# Nanobody designs against a ginger DRBM domain-containing protein

Target, a DRBM domain-containing protein from Zingiber officinale: MAEEFMHKNKLQEYAQRSAIPLPIYNTVNEGSPHGPRFRSSVIVDGSRFTSNCTFSNKKAAEQYAAKYALEAIRSFIRNNSLSLIPNNSAIFKSILYEYAVKMNLKLPTYETCTGLGTIPMFISSVSFDNKTFKGEFGRSKKEAEQIGARAVIKFILGLL

Starting nanobody, numbered sequentially along the chain: QVQLQESGGGLVQTGGSLRLSCKASGRTDGVFLYAWSRQAPGKQREFVASILVLSGKAYYSGSVKGRFTVSRDNAKETVYLQMNDLKPEDSAVYYCAALDLLPLSRHPSLKPYWGRGTQVTVSS

Backbone model:
């Protein structure tokens, strides 16, 4: 199924889970009666998100406004959540462990590979919730595992 | 959802101590982590300390490590920040924050919640 038809549903689900009012759409024809160009905006939790482009039909305009709002909300949640955690901390594995326990999921597993060369580099693959995540290179196995766990946490924060 | 209220801010002399409190109310059983951040005028908000709810493990920024202690009283649903050996550069609005589960989700996600902040001013 094309993702363009799911954005309004996802935004509605987000509002319901957050116990905030359902999204309210407003659409204006900025074109002519013979060549309509619709621009939609959506209000979510008191914030208005206005599309940066127009569409020939209202449904497409509303779906795009919802997409735009979801991306803004995802960015806001990620930035605000990650600011509560020091970037180079050993906290990420602990957070992921506690999340797994709280959600009654299998604990994450880590597999670390080394890059050979003059400067040793490590990368960890994290298996969690039937998915595999790769972190960026770290200077040690411990650091690579934390970077991998951080990638999983960033993914979890984007589940809207 | 969780609601956070800070208290304990005020004016203190250099070298002094102050203890901030953050009372958590509402639905708190989904919270994984509490944190303190601070923001001085003209500067970006910066991380100060955090504490994991399950293990009680605490983490600190380098600028406060050894001087500040974060702790939690489960019975009172209160998180504390004990600030010792205070310096003028510690002057800021201090914010309490939590990472909490978004309820009623098929796949629950974490969401940050913030308090309104409490002012700490350290004078010479």
């Amino acid at each position: 199924m094309a993702e363009e038809f799911m954005h309004k549903n996802k935004l509605q689900e987000y509002a319901q889970r957050s116990a905030i009012p359902l999204p309210i759409y407003n659409t204006v024809n900025e074109g002519s009666p013979h060549g309509p160009r619709f621009r939609s905006s959506v209000i979510v939790d008191g914030s208005r998100f206005t599309s940066n482009c127009t569409f020939s039909n209202k449904k497409a305009a509303e779906q795009y406004a919802a997409k735009y709002a979801l991306e803004a909300i995802r960015s806001f949640i990620r930035n605000n959540s990650l600011s509560l955690i020091p970037n180079n901390s050993a906290i990420f594995k602990s957070i992921l462990y506690e999340y797994a326990v709280k959600m009654n999921l299998k604990l994450p597993t880590y597999e670390t590979c080394t890059g050979l060369g003059t400067i040793p580099m490590f990368i960890s693959s994290v298996s969690f919730d039937n998915k595999t995540f790769k972190g960026e290179f770290g200077r040690s196995k411990k650091e690579a595992e934390q970077i991998g766990a951080r990638a999983v946490i960033k993914f979890i924060l984007g589940l809207l | 959802q969780v609601q956070l209220q800070e208290s304990g801010g005020g004016l203190v002399q250099t070298g002094g101590s102050l203890r901030l409190s953050c009372k958590a109310s509402g639905r708190t059983d989904g919270v994984f982590l509490y944190a303190w951040s601070r923001q001085a005028p003209g500067k970006q908000r910066e991380f100060v300390a955090s504490i994991l709810v399950l293990s009680g493990k605490a983490y600190y920024s380098g600028s406060v490590k050894g001087r500040f202690t974060v702790s939690r009283d489960n019975a009172k649903e209160t998180v504390y920040l004990q600030m010792n050996d205070l310096k003028p550069e510690d002057s800021a609005v201090y914010y309490c924050a939590a990472l909490d589960l978004l309820p009623l989700s098929r796949h629950p996600s974490l969401k940050p919640y913030w308090g309104r902040g409490t002012q700490v001013t350290v004078s010479s």

All structures and binding effects here are model predictions, and experiments might show otherwise.

## 1. H107E

The nanobody's H107, in CDR3, had no consistent contact with the target. The predicted binding call for H107E was a loss. The glutamate only grazed target L159 and L160, and binder F32 came off target E98 and Y99. An acid may have been a poor neighbour for those leucines. The starting sequence remained the working design.

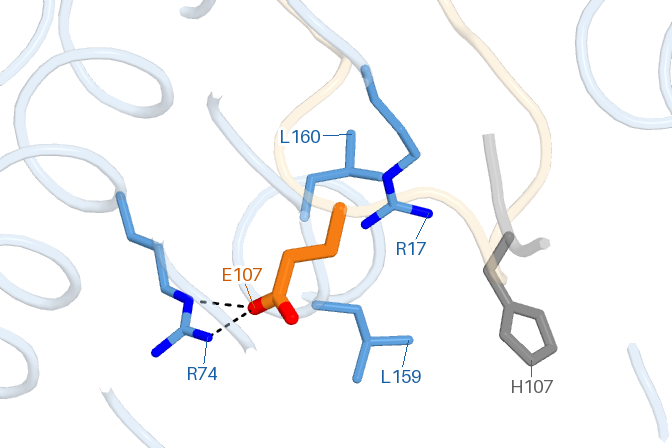
H107E near target L159 and L160, with the old side chain gray, the new one orange and the target blue, and the old binder laid onto the new pose. Only one of the repeated predictions is pictured each time, with dashes for its possible hydrogen bonds; only those that persist from model to model count as bonds in the text.

## 2. L110M

Binder L110, in CDR3, packed against target Y99 and L157. Model output for L110M showed improved binding. Methionine kept those partners and added I156, while binder P112 reached target I77, although binder F32 and L52 lost some packing. The longer, more flexible side chain probably fitted this hydrophobic patch better. L110M entered the working design.

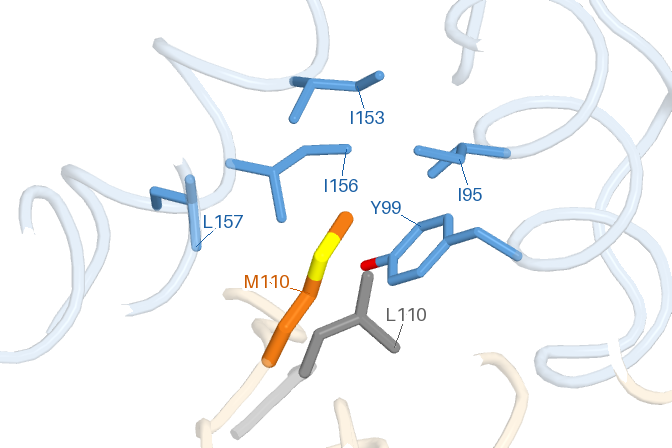
L110M among target Y99, I153, I156 and L157.

## 3. Y113D

Binder Y113, late in CDR3, only brushed target S18. Predicted binding under Y113D was impaired, and the change was dropped. Aspartate made no steady contact, and the pose shifted, with binder L101 trading target K102 and M103 for L157. Since the tyrosine had touched so little, its role may have been to support the loop.

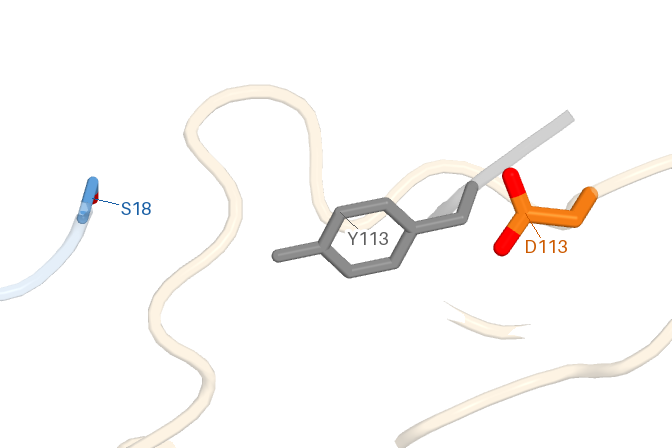
Y113D beside target S18.

## 4. L99V

Binder L99, early in CDR3, rested against target S81. The L99V variant's modelled grip was looser than the working design's. Valine lost S81 and hardly reached target L84, and binder K111 lost its hydrogen bond to target Y14. The shorter side chain probably left a gap against this helix. Leucine stayed.

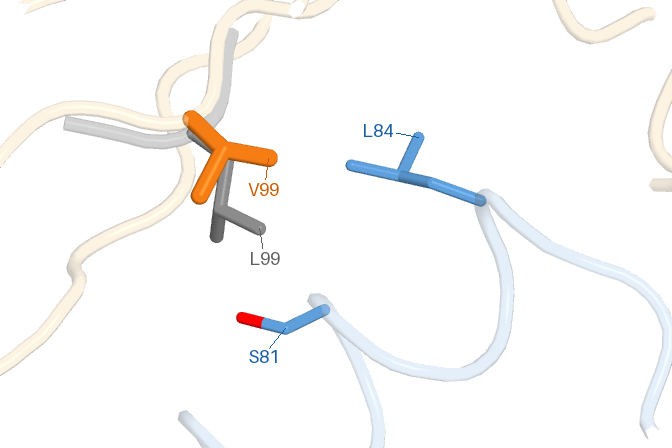
L99V with target S81 and L84.

## 5. F32Y

In CDR1, binder F32 lay against target K102. For F32Y, the predicted call was a loss in binding. Tyrosine touched target E98 and Y99 as well as K102, but binder L101 left K102, binder M110 left target L157, and binder K111 lost its bond to target Y14. The added hydroxyl may have displaced CDR3 enough to outweigh the local gain. Phenylalanine was retained.

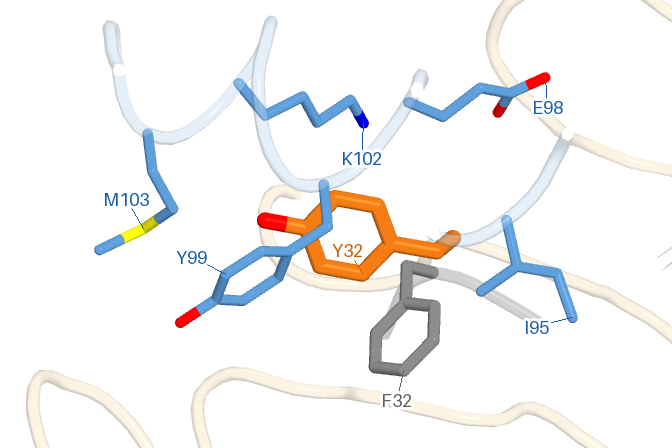
F32Y near target E98, Y99 and K102.

## 6. P103S

The backbone of binder P103, in CDR3, hydrogen-bonded to target R17. The model indicated severely impaired binding for P103S, which was set aside. Serine held no steady contact, and binder H107 lost its packing on target L159 and binder K111 its bond to target Y14. Proline restricts the backbone, so it had probably held the loop in a shape that served several contacts.

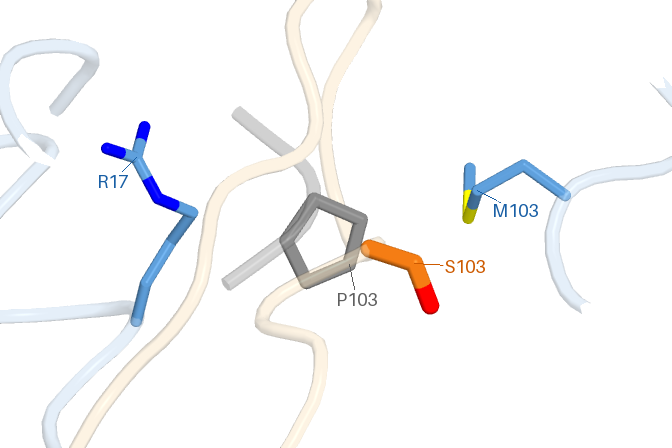
P103S with target R17 and M103.

## 7. K111Y

Binder K111, in CDR3, packed on target Y14 and hydrogen-bonded to both Y14 and S18. Under K111Y, computed binding was impaired. Tyrosine packed against target Y14 and I77 but formed neither hydrogen bond. Extra hydrophobic contact apparently could not replace what lysine's flexible chain and polar tip supplied, and K111 stayed.

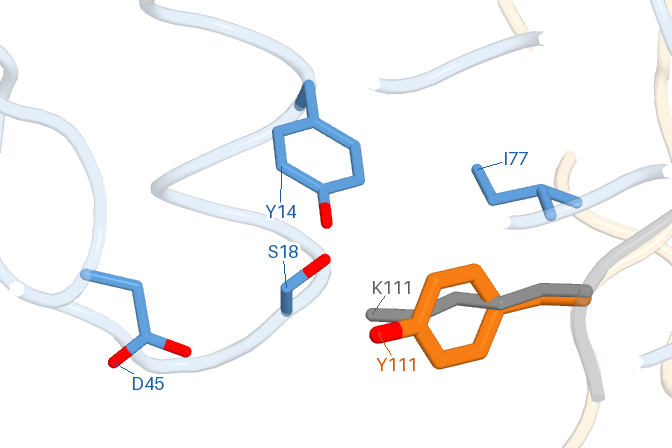
K111Y among target Y14, S18, D45 and I77.

## 8. P103H

This design put histidine in place of binder P103, the backbone partner of target R17. Its predicted grip was looser than before, so proline remained. Histidine found no stable partner and the pose moved, pulling binder L33, L54 and L101 off target I95, V101 and K102, respectively. As with serine, losing proline's backbone constraint was a plausible cause.

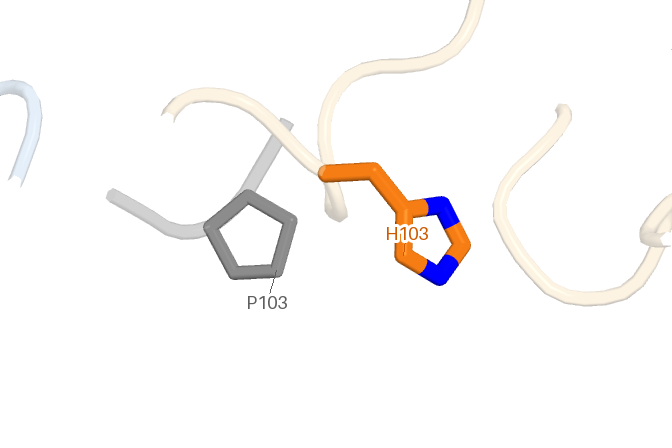
P103H, with the old binder laid onto the new pose and no target residue close enough to draw.

## 9. P108Y

Binder P108, in CDR3, packed on target M103 and made a backbone hydrogen bond to target Y99. The computed call for P108Y was essentially no change in binding. Tyrosine reproduced both interactions, and binder S109 gained packing on target L159. The site seemed to accept a larger ring without rewarding it, and the working design kept proline.

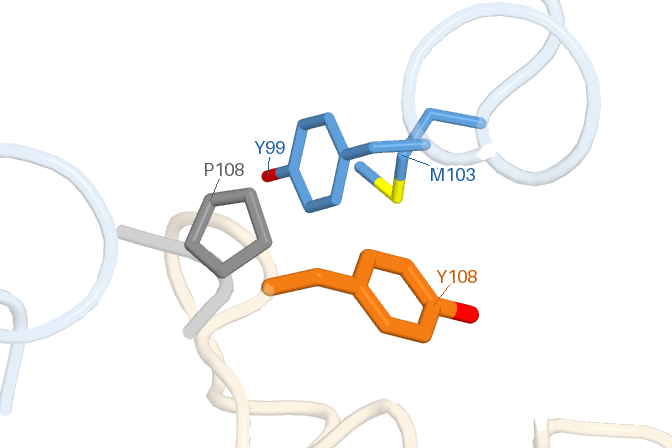
P108Y beside target Y99 and M103.

## 10. A97L

At the base of CDR3, binder A97 sat against target L84. Model output for A97L pointed to greatly impaired binding. No reliable pose emerged, so the new contacts could not be read. Binder A35 and F47 had also packed on L84 in the starting design, and leucine may have overfilled the space they shared. Alanine was kept.

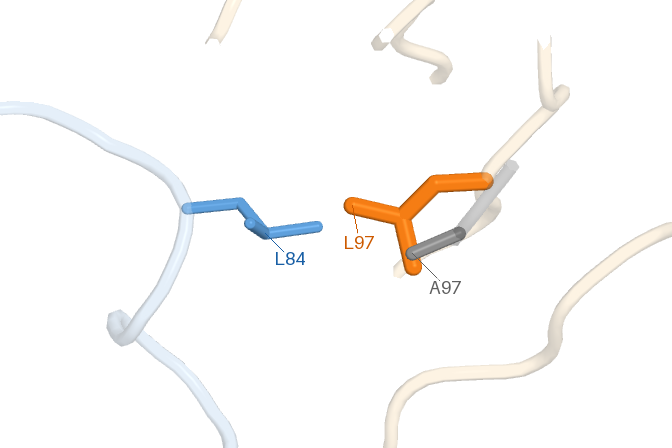
A97L with target L84.

## 11. S109G

Binder S109, in CDR3, hydrogen-bonded to the backbone of target I156. Binding under S109G was predicted to improve. Glycine gave up that bond and made one from its own backbone to target Y99. Binder P108 moved from target M103 to D129, and binder F32 from target K102 to Y99. Glycine's conformational freedom probably let the loop settle more favorably around Y99. S109G joined L110M in the working design.

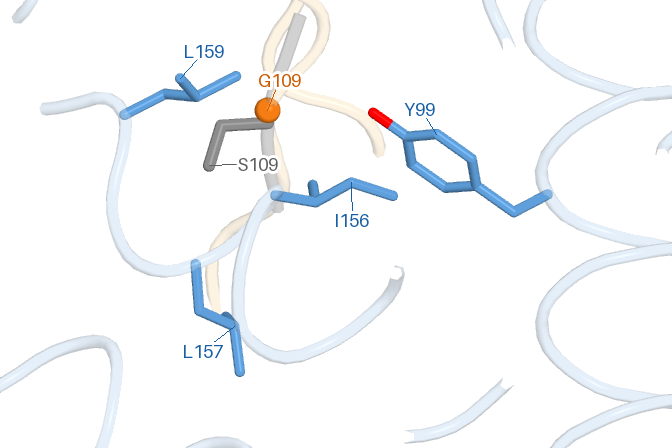
S109G near target Y99, I156, L157 and L159.

## 12. P103Y

Binder P103 now packed on target M103 in addition to its backbone bond with target R17. The P103Y variant's predicted grip was far looser, and it was discarded. Tyrosine kept neither interaction, and the pose shifted, taking binder L33 and L52 off target I95. Serine, histidine and tyrosine had all lost the R17 bond despite their different sizes, which suggested that proline's geometry mattered.

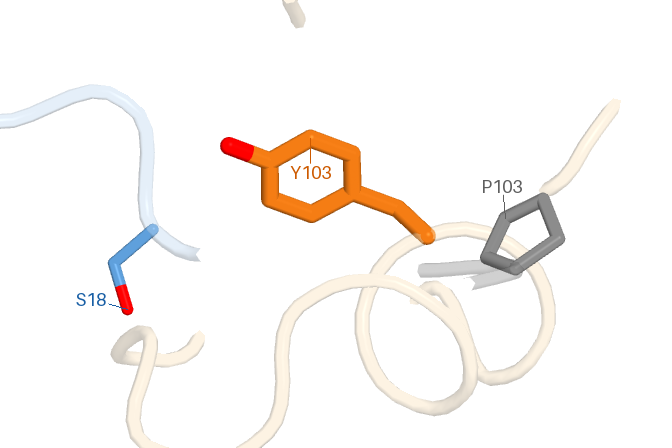
P103Y near target S18, with the old binder laid onto the new pose.

## 13. S105T

Binder S105, in CDR3, hydrogen-bonded to target E13 through both its backbone and its side chain. The modelled binding call for S105T was a loss. Threonine kept the side-chain bond but not the backbone one, and binder L102 and L104 lost packing on target R17 and E13, respectively. Its extra methyl group may have hindered the loop's close approach. Serine stayed.

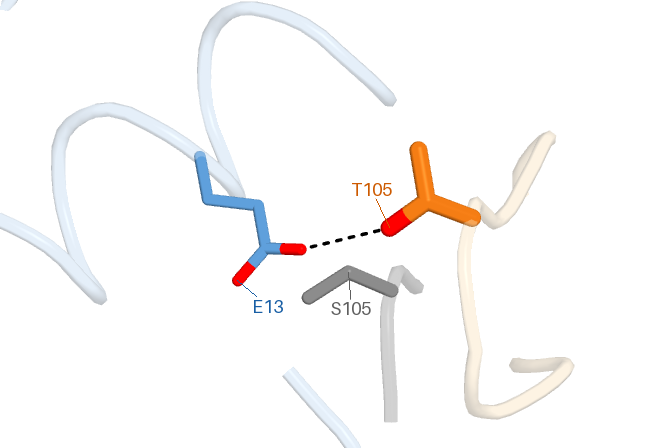
S105T facing target E13.

## 14. M110L

Binder M110 packed on target Y99, I156 and L157, and this design restored the original leucine with G109 now beside it. The model reported impaired binding for M110L. Leucine touched the same residues, so its own contacts did not explain the result, though binder L54, L99 and P103 each lost some packing. Methionine, favored with either serine or glycine next door, was retained.

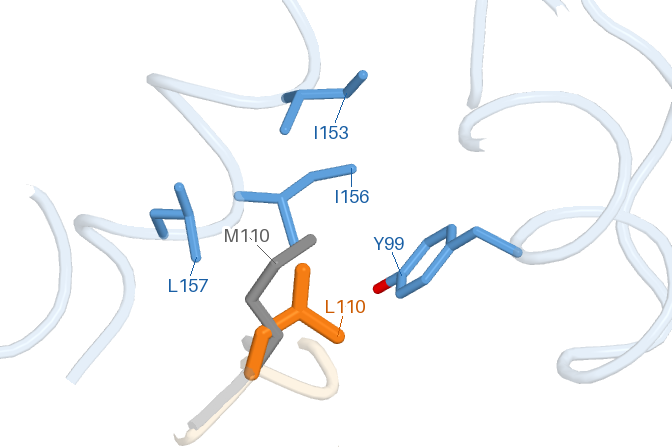
M110L among target Y99, I153, I156 and L157.

## 15. S105I

Here isoleucine replaced binder S105, whose backbone and hydroxyl both bonded to target E13. Predicted binding under S105I was heavily impaired, and the change was dropped. Isoleucine merely packed against E13, with no hydrogen bond. It shares threonine's branching but lacks the hydroxyl, so the larger penalty probably came from leaving the carboxylate against a nonpolar group.

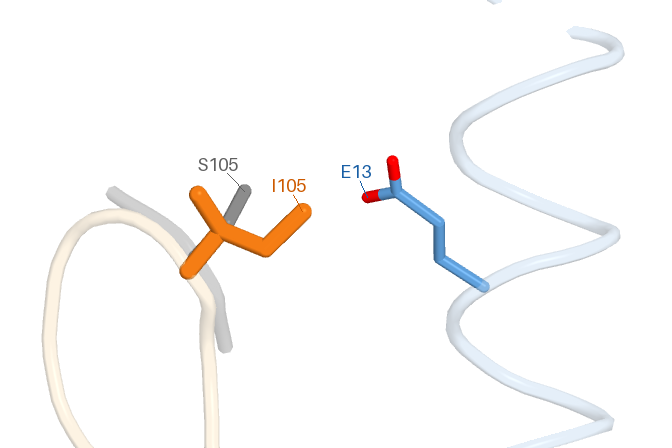
S105I facing target E13.

## 16. S55D

In CDR2, binder S55 used its backbone and hydroxyl to hydrogen-bond to target E98. The S55D variant's computed grip was looser than before. Aspartate lost those bonds and placed a negative charge close to the glutamate. Repulsion, together with the missing donor, was the likely cause, and S55 was kept.

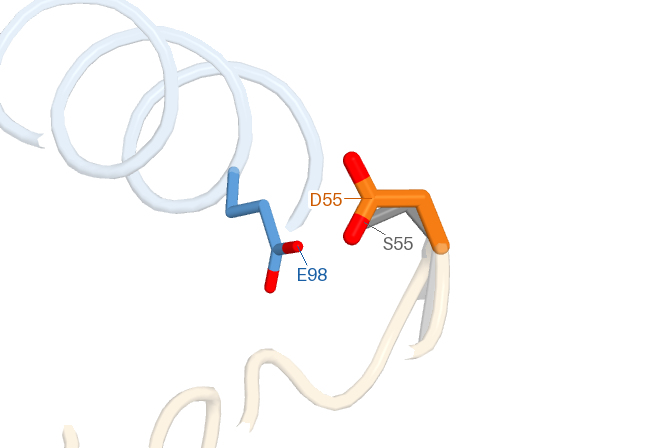
S55D beside target E98.

## 17. P112V

Binder P112, late in CDR3, packed against target I77 and N80. The predicted call for P112V was a large loss in binding. Valine touched target L84 instead, while binder L99, L102 and P103 lost contacts with target S81, Y14 and R17, respectively. Such widespread losses suggested that this proline also helped organize the loop. It stayed in the working design.

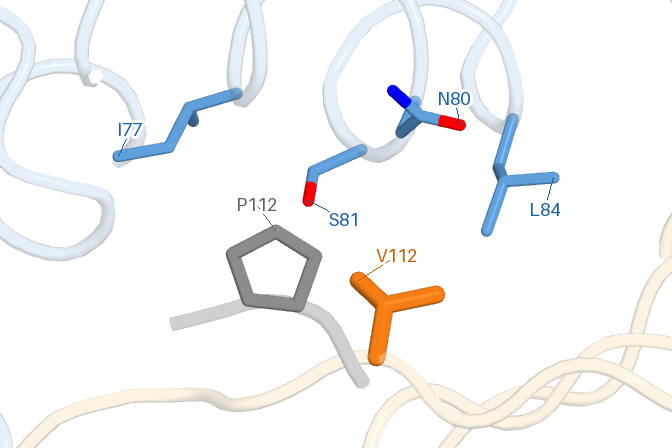
P112V among target I77, N80, S81 and L84.

## The final design and what the predictions favor

The best design carried L110M and S109G. It had a confidently modelled interface and was predicted to bind far better than the starting nanobody.

Final sequence: QVQLQESGGGLVQTGGSLRLSCKASGRTDGVFLYAWSRQAPGKQREFVASILVLSGKAYYSGSVKGRFTVSRDNAKETVYLQMNDLKPEDSAVYYCAALDLLPLSRHPGMKPYWGRGTQVTVSS

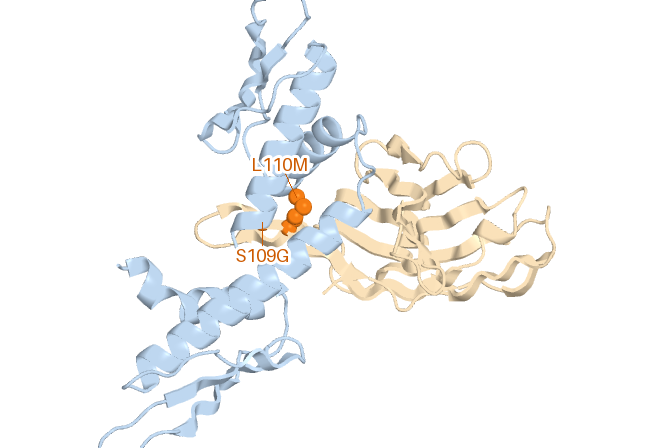
The final complex, with the target pale blue, the binder pale orange and the side chains that differ from the start as orange spheres.

The predictions favored a CDR3 fitted closely around target Y99, with glycine at binder position 109 and methionine at 110 reaching target I156 and L157. Along the helix bearing target I77, N80, S81 and L84, they favored a small A97, a full-length L99 and P112 on the binder. Binder P103 suited target R17, and both of these prolines appeared to shape the loop, whereas position 108 tolerated tyrosine.

The favored polar contacts were small hydroxyl donors facing acids, binder S105 to target E13 and binder S55 to target E98, along with binder K111 bonding to target Y14 and S18. Binder F32 and Y113 were best left as they were. The changes to avoid, on these predictions, were acids at binder positions 55, 107 and 113, branching at 105, bulk at 97, a shorter side chain at 99, replacing P103 or P112, and trading K111's hydrogen bonds for aromatic packing.